# Mutating a nanobody against a bacterial toxin-antitoxin repressor

The target is a bacterial cytotoxic translational repressor of a toxin-antitoxin stability system.

Target sequence: MQSSRRVLFTQEFKRNIKNLAKKYRSIRADLTPYITQLENGELPGDQIPGIEQHVYKVRVPNQSAGKGKRGGFRMIYYLKLKEEIILLSMYSKTIKTDISIEEITQIIKNNS

Starting nanobody, numbered sequentially along the chain: QVQLVESGGGLVQTGDSLRLSCAASGRTSSIRYMGWFRQAPGKERELVAAINLRTGSTYYADFAKGRFTISRDNAKNMLYLRMSSLKPEDTAVYYCAALTRDIDPEDPEWYQYWGQGTQVTVSS

Here is the predicted structure of the unmutated complex.
Amino acid sequence: MQSSRRVLFTQEFKRNIKNLAKKYRSIRADLTPYITQLENGELPGDQIPGIEQHVYKVRVPNQSAGKGKRGGFRMIYYLKLKEEIILLSMYSKTIKTDISIEEITQIIKNNS
Amino acid sequence: QVQLVESGGGLVQTGDSLRLSCAASGRTSSIRYMGWFRQAPGKERELVAAINLRTGSTYYADFAKGRFTISRDNAKNMLYLRMSSLKPEDTAVYYCAALTRDIDPEDPEWYQYWGQGTQVTVSS
């Protein structure tokens, strides 16, 4: 099989990036290594327990704010198919402590 | 790895039409989206239109809807922008751009390859 893994943005994710970029101009550069890892078949971060779907949370540095992985961004993504990753949500730990299972489930439902 | 060359810009009058062309060369099979972006003096680069090269799906900025048409010729590796009913506020440098990922074709910051730009000036 020679297909590369597809990484797709939800509308919610696009909005998250647009809003975060207003304050954190480096966010796309911070994200790019993780998109590359996903395209290459890697699954960075940890799987979120308690959700039927295969959903992961990964810690992303926030170079604009001088924050490493612990204090930077969180990206939530869904392994929908072997060859397909859907980016669901992104947030800054400064603004939001965590994302709930209900929020994640609603984003998946809205993009089914 | 991808080179983009725009042509077709110029000085026109309000109400005129103009067609921009963009020739893509190099590793063109990797391109997922192509787009036209513009930048007026003192303003940020903004989407005009983008197209998915595989599906033909199009994306337009609000100011372009009904006046501009993006199209492509995959066999010739050409991208086009037909602009009609031009207004002075359409005056800008217009850029052709290419994106090799299936992500956000409307966000110029994701595009990896850019032409040098072509000036469009619309006088009253």

Every structure and outcome here is a computer prediction, and none has been measured.

## 1. Would Asp102Glu/Ile103Phe/Glu109Arg likely compromise the binder's hold on the target?

Unlikely; the predicted hold stays about the same, and the starting design remains the running best. In the binder's CDR3 loop, Glu102 preserves the salt bridge to target Arg6, while the larger Phe103 reaches target Ile35 as well as Phe9. However, binder Arg101 and Trp110 lose Ile35, and Arg109 puts positive charge beside target Arg28. Gains and losses may cancel.

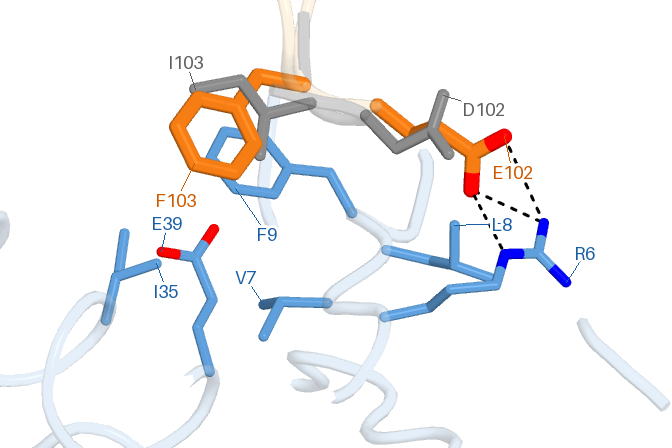
Asp102Glu and Ile103Phe, with old side chains gray, new ones orange and target residues, including Arg6, Phe9 and Ile35, blue. In every panel, a dashed line is a polar contact in that particular model; the description keeps to bonds found in a majority of the models.

## 2. Would Asp104Ala/Asp107Ser/Glu109Ile be preferred over the running best?

No, the running best is predicted to bind far better. The mutant cannot be placed reliably, so its contacts are unknown. It removes CDR3 acids lying against target Lys14 and Arg28, including Asp107's salt bridge to Arg28, which suggests that these basic residues favor negative partners.

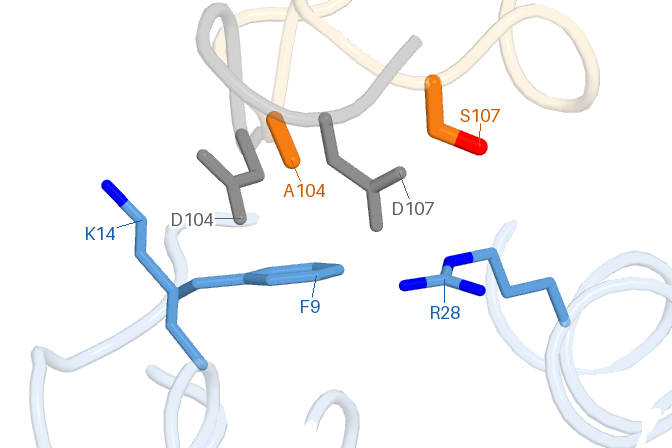
Asp104Ala and Asp107Ser with target Phe9, Lys14 and Arg28.

## 3. Is Arg101Trp/Asp102Leu/Asp104Trp a better, worse or equivalent binder?

Far worse, by prediction, with no dependable binding position. Binder Arg101 had a salt bridge to target Glu39 and a hydrogen bond to Thr36, and binder Asp102 paired with target Arg6. Bulky hydrophobic replacements cannot supply those charges, a plausible cause of the drop.

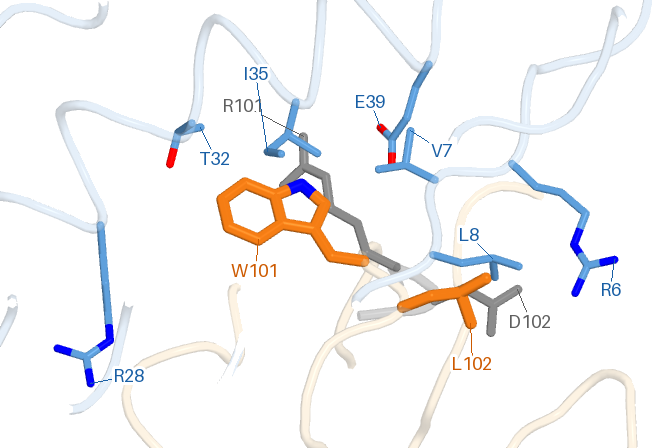
Arg101Trp and Asp102Leu with target Arg6, Thr32, Ile35 and Glu39.

## 4. Should I worry about Asp102Ser/Ile103Val/Trp110Ser?

Yes, binding is predicted to worsen, and the mutant's placement is uncertain. Binder Trp110 had covered target Phe9, Arg28, Leu31 and Ile35, a surface serine is too small to span. The mutant also gives up the charge facing target Arg6 and shortens the side chain against Phe9, so the blame may be shared.

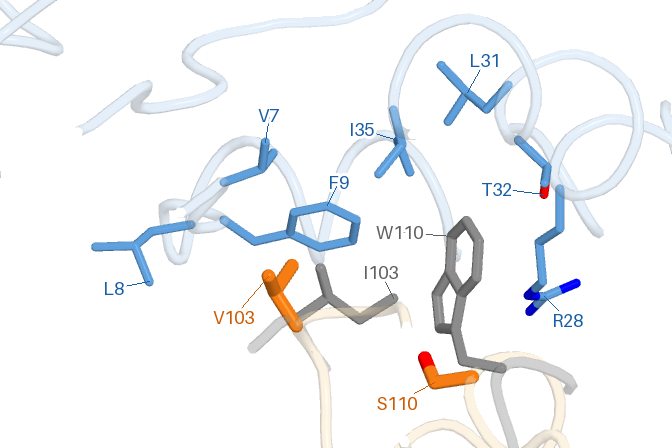
Ile103Val and Trp110Ser, laid onto the earlier pose, with target Phe9, Arg28, Leu31 and Ile35.

## 5. Is Ile31Phe/Leu53Arg/Glu109Tyr likely to loosen the binder's grip?

Unlikely; the predicted grip tightens, and this becomes the running best. Binder Tyr109 still lies against target Arg28 and adds a hydrogen bond to the backbone of Ala29, although binder Arg101 leaves target Ile35. Positions 31 in CDR1 and 53 in CDR2 make no lasting contact before or after. Tyrosine's ring and hydroxyl offer the likeliest explanation, but that mutation is not tested alone.

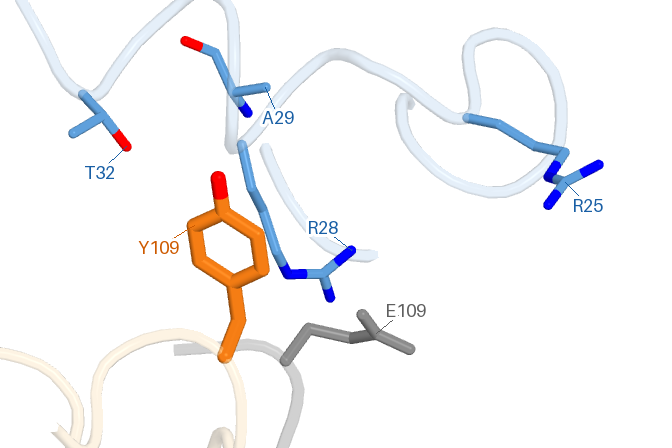
Glu109Tyr with target Arg25, Arg28, Ala29 and Thr32.

## 6. Would Asp104Thr/Glu106Asp engage the target better than the running best?

Yes, it is predicted to bind better and is carried forward. Binder Thr104 leaves target Lys14 and hydrogen-bonds to the backbone of Phe9, while binder position 106, previously out of contact, forms a salt bridge with Lys14. The backbones of binder residues 102 and 104 now bond to that of target Val7, suggesting that CDR3 lines up along the target's strand. Binder Trp110 trades its contact with target Leu31 for a hydrogen bond to Thr32.

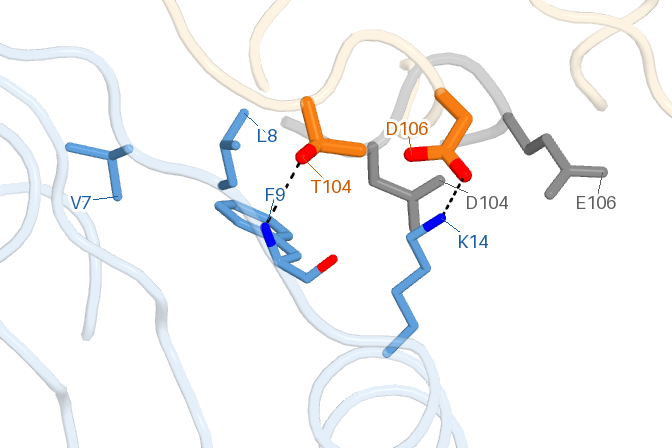
Asp104Thr and Glu106Asp with target Val7, Phe9 and Lys14.

## 7. How does Tyr59Gln/Thr104Leu/Tyr109Glu rate: better, worse or equivalent?

Much worse in the prediction, and the binder shifts. Its Leu104, lacking a hydroxyl, leaves the target's strand for Ile17 and Lys18, and its Glu109 loses the bond to target Ala29. Binder Asp102 swaps target Arg6 and Val7 for Lys14, which binder Asp106 no longer bridges. CDR2 position 59 stays out of contact. Losing the strand pairing probably matters.

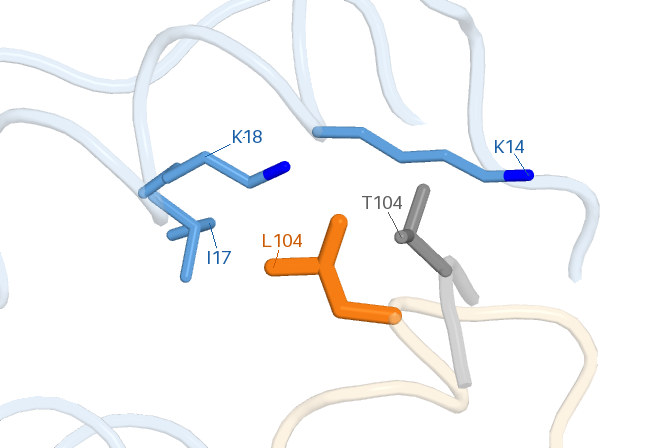
Thr104Leu, with the old binder laid onto the new pose, beside target Lys14, Ile17 and Lys18.

## 8. Is Tyr33Thr/Thr55Asp/Thr100Lys cause for concern?

Yes, predicted binding falls sharply. In CDR2, Asp55 gains a salt bridge to target Arg6, while CDR1 position 33 loses only a glancing touch on that arginine. Binder position 100 makes no lasting contact either way. These contacts do not explain the drop.

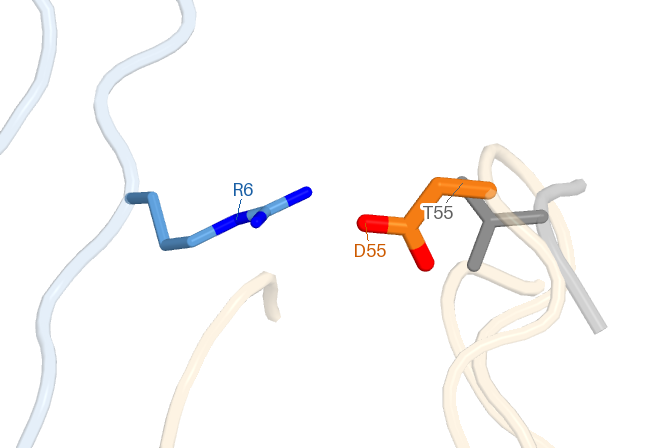
Thr55Asp with target Arg6.

## 9. Would Asp106Asn/Asp107Glu likely weaken the hold on the target?

Yes, the predicted hold weakens greatly. Neutral binder Asn106 only grazes target Lys14, losing the salt bridge. Binder Glu107 keeps its charge but leaves target Arg28 for Phe9, which binder Ile103 stops touching. Both charge and reach may matter here, even for conservative substitutions.

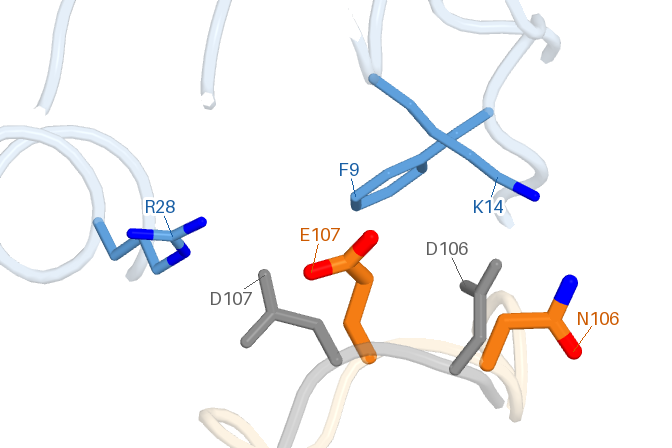
Asp106Asn and Asp107Glu with target Phe9, Lys14 and Arg28.

## 10. Would Ser29Phe/Asp102Asn/Tyr109Glu be favored over the running best?

No, the running best is expected to bind better. In CDR1, Phe29 merely brushes target Gln2. Binder Asn102 loses the salt bridge to target Arg6 but keeps the Val7 pairing and adds a backbone hydrogen bond to Glu39. Binder Glu109 gives up target Ala29, and binder Trp110 loses its bond to target Thr32. As in mutant 7, removing Tyr109 may contribute.

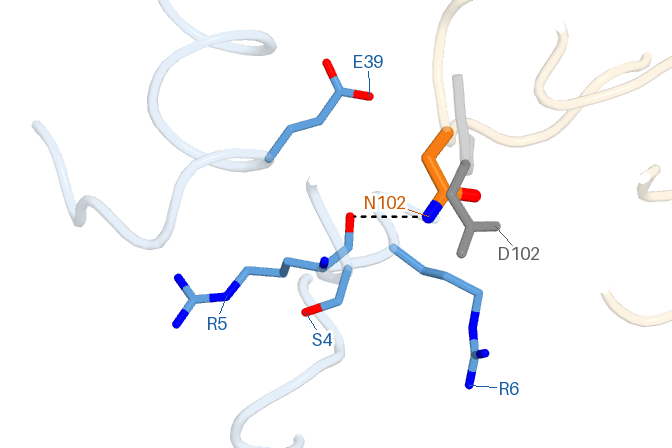
Asp102Asn with target Arg5, Arg6 and Glu39.

## 11. Does Ile103Leu/Tyr109Trp come out better, worse or equivalent?

It is predicted to be a far worse binder. Its Leu103 keeps target Val7 but exchanges Phe9 for Ile35. Its Trp109 lies against target Arg28 and Ala29 without tyrosine's hydrogen bond, and its Trp110 touches target Thr32 without bonding to it. Similar chemistry seems insufficient when shape and hydrogen bonding change.

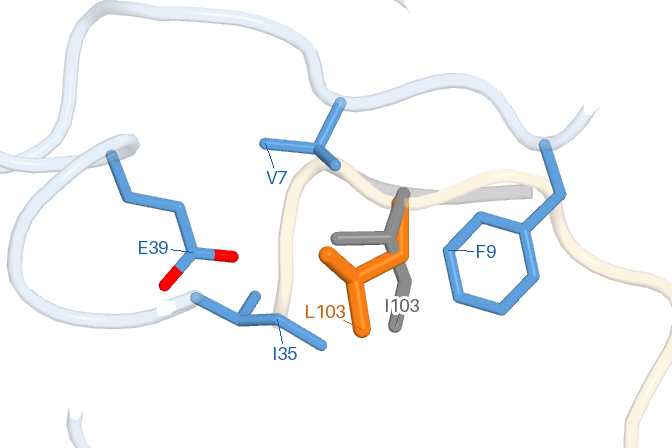
Ile103Leu with target Val7, Phe9 and Ile35.

## 12. Should I be worried about Asp102Asn/Thr104Asp/Tyr109Glu?

Yes, binding is predicted to worsen greatly. Binder Asn102 and Glu109 behave as in mutant 10. Binder Asp104 gains a salt bridge to target Lys14 and still bonds to Phe9, but loses its backbone pairing with Val7. The steeper fall hints that this pairing is worth more than the salt bridge, although the two mutants also differ at binder position 29.

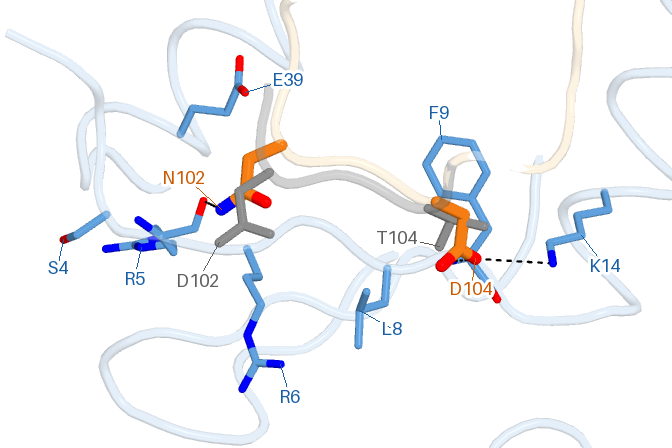
Asp102Asn and Thr104Asp with target Arg6, Phe9, Lys14 and Glu39.

## 13. Is Tyr33Gln/Arg101Ala/Ile103Val likely to compromise the grip?

Yes, severely: the prediction finds no reliable placement. Alanine cannot reproduce binder Arg101's bonds to target Thr36 and Glu39, and valine offers less surface to target Val7 and Phe9. The binder also loses the Tyr33 ring that skimmed target Arg6. Any of these losses could contribute.

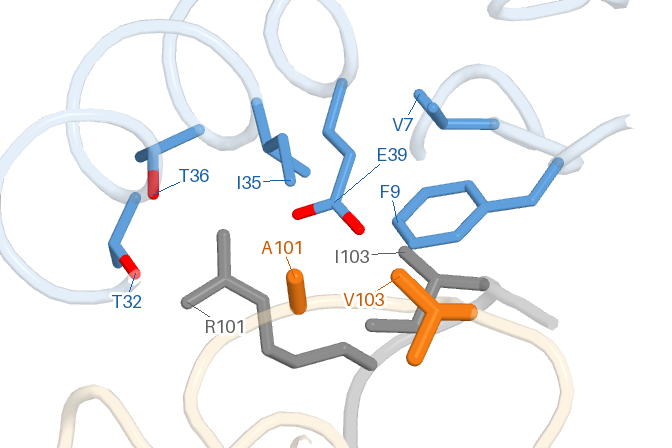
Arg101Ala and Ile103Val with target Val7, Phe9, Thr36 and Glu39.

## 14. Would Asp102Glu/Ile103Leu/Thr104Ser be preferred to the running best?

No, the running best is far ahead in predicted binding. Binder Glu102 loses target Arg6, binder Leu103 loses target Phe9, and binder Ser104 touches Phe9 without bonding to it. The backbone pairing with target Val7 disappears. Glu102 was tolerated in mutant 1, so its effect may depend on its neighbors.

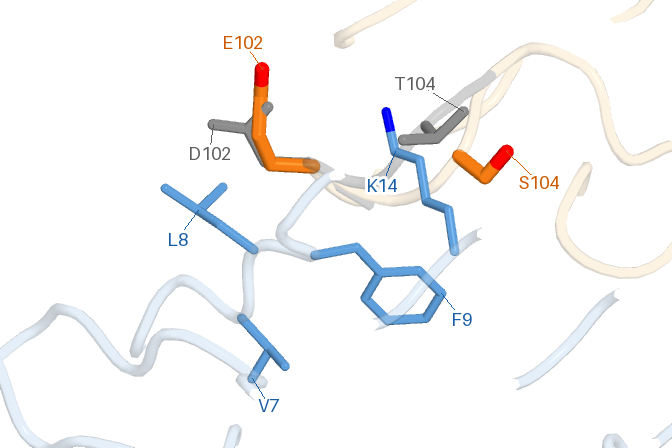
Asp102Glu and Thr104Ser, with the old binder laid onto the new pose, beside target Val7, Leu8 and Phe9.

## 15. Is Ile103Tyr/Asp106Asn/Trp110Phe better, worse or equivalent?

Far worse, as modelled, with no trustworthy position on the target. Binder Phe110 lacks the ring nitrogen with which tryptophan can bond to target Thr32, and binder Asn106 lacks the charge for target Lys14. Binder Tyr103 puts a large, polar-tipped ring where isoleucine met target Val7 and Phe9. Their separate effects are unknown.

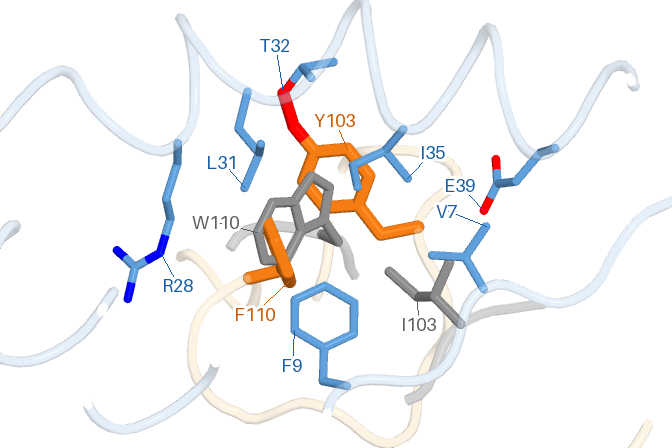
Ile103Tyr and Trp110Phe with target Val7, Phe9, Thr32 and Ile35.

## 16. Do I need to worry about Asn52Tyr/Thr55Asp/Asp102Asn?

No, it is predicted to enhance binding and becomes the running best. In CDR2, Tyr52 newly rests against target Arg6, and binder Tyr33 gains a hydrogen bond to it. Binder Asn102 again gives up the Arg6 salt bridge, keeps target Val7 and adds a backbone bond to Glu39. Binder Asp55 makes no lasting contact. Asp55 and Asn102 both appeared in weaker mutants, so tyrosines gathering around the arginine may be the difference.

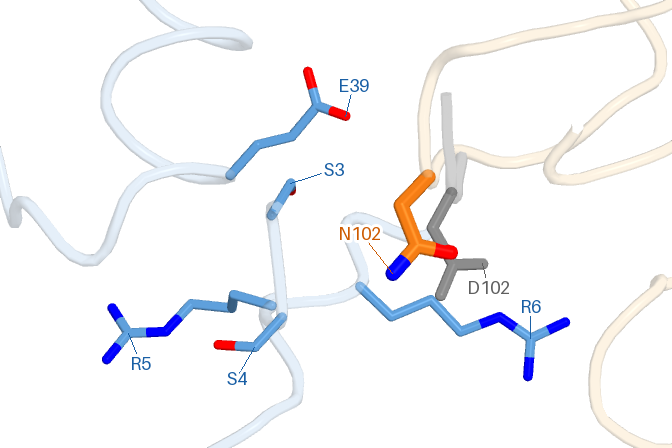
Asp102Asn with target Arg5, Arg6 and Glu39.

## 17. Would Tyr59Arg/Arg101Leu likely loosen the hold?

Yes, the predicted hold is much weaker, and the binder moves. Its Tyr59 hydrogen-bonds to target Arg6 in the running best, whereas Arg59 makes no lasting contact. Binder Leu101 meets target Thr32 and Ile35 but cannot bond to Thr36 or Glu39. Binder Arg32 takes over the Glu39 salt bridge, apparently too little to compensate, as binder Tyr52 also leaves target Arg6.

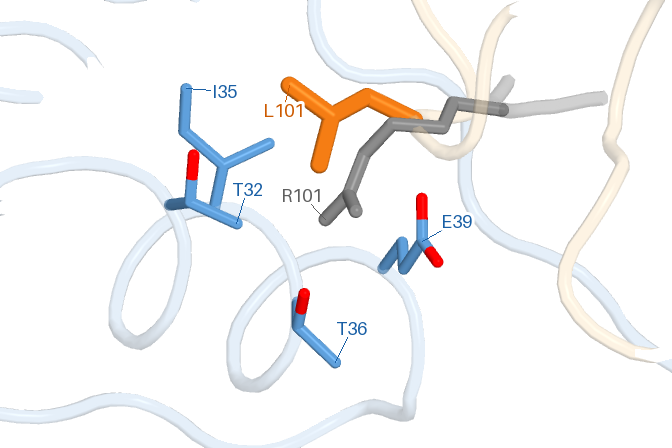
Arg101Leu with target Thr32, Ile35, Thr36 and Glu39.

## 18. Would Thr104Ser/Tyr109Lys be chosen over the running best?

No, the running best is computed to bind better. Binder Ser104 retains threonine's bonds to target Val7 and Phe9. Binder Lys109 loses the bond to target Ala29 and brings like charge near Arg28, while binder Trp110 slips off target Phe9. Lysine looks the likelier cause, though Arg109 was tolerated in mutant 1, before the tyrosine was in place.

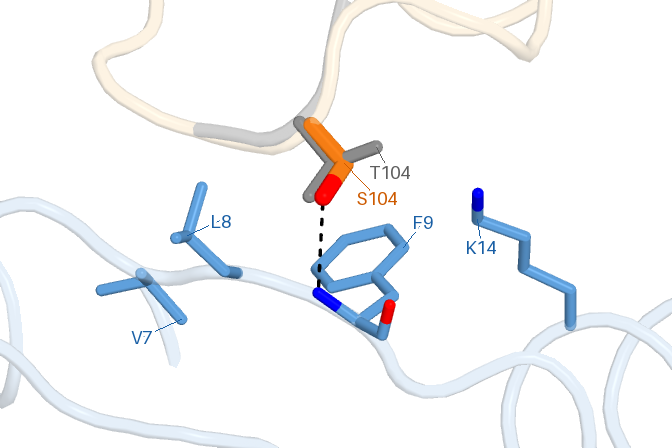
Thr104Ser with target Val7, Leu8, Phe9 and Lys14.

## 19. Is Tyr52Asp/Arg101Phe/Thr104Asp a better, worse or equivalent binder?

It is predicted to be much worse, and it binds in a different position. Binder Asp52 loses target Arg6, and binder Phe101 exchanges bonds to target Thr36 and Glu39 for contact with Phe9, Thr32 and Ile35. Binder Asp104 abandons the target's strand for a Lys14 salt bridge. The new contacts seem a poor substitute for the old anchors.

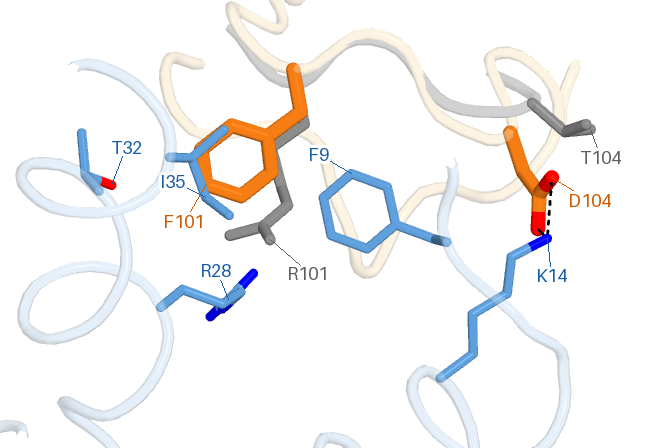
Arg101Phe and Thr104Asp, with the old binder laid onto the new pose, beside target Phe9, Lys14, Thr32 and Ile35.

## Which design is best overall?

Mutant 16 is best, with a confidently modelled interface and far better predicted binding than the start. It carries Ile31Phe/Asn52Tyr/Leu53Arg/Thr55Asp/Asp102Asn/Asp104Thr/Glu106Asp/Glu109Tyr.

Final sequence: QVQLVESGGGLVQTGDSLRLSCAASGRTSSFRYMGWFRQAPGKERELVAAIYRRDGSTYYADFAKGRFTISRDNAKNMLYLRMSSLKPEDTAVYYCAALTRNITPDDPYWYQYWGQGTQVTVSS

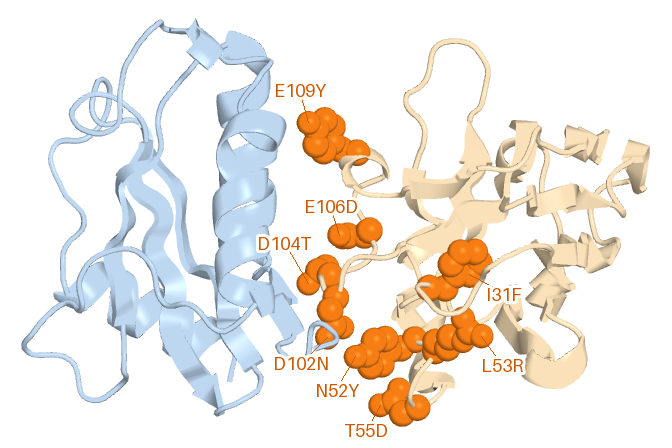
The whole final complex, with the target pale blue, the binder pale orange and side chains that differ from the start as orange spheres.

## What does this target want from a binder?

The predictions favor a CDR3 that pairs backbones with target Val7 through binder positions 102 and 104. Position 104 seems best small and hydroxyl-bearing, while 102 can be neutral asparagine when binder Tyr33, Tyr52 and Tyr59 surround target Arg6. They also favor matched charges: binder Arg101 for target Glu39, Asp106 for Lys14 and Asp107 for Arg28. Binder Ile103 and Trp110 cover target Phe9, with the tryptophan also reaching Arg28, Thr32 and Ile35, and binder Tyr109 lies against target Arg28 while bonding to Ala29.

The predictions disfavor hydrophobic replacements for binder Arg101, leucine or aspartate at 104, removing the charge at 106 or 107, and replacing Tyr109 or Trp110. Every mutant combines several mutations, so these preferences are inferred from the combinations.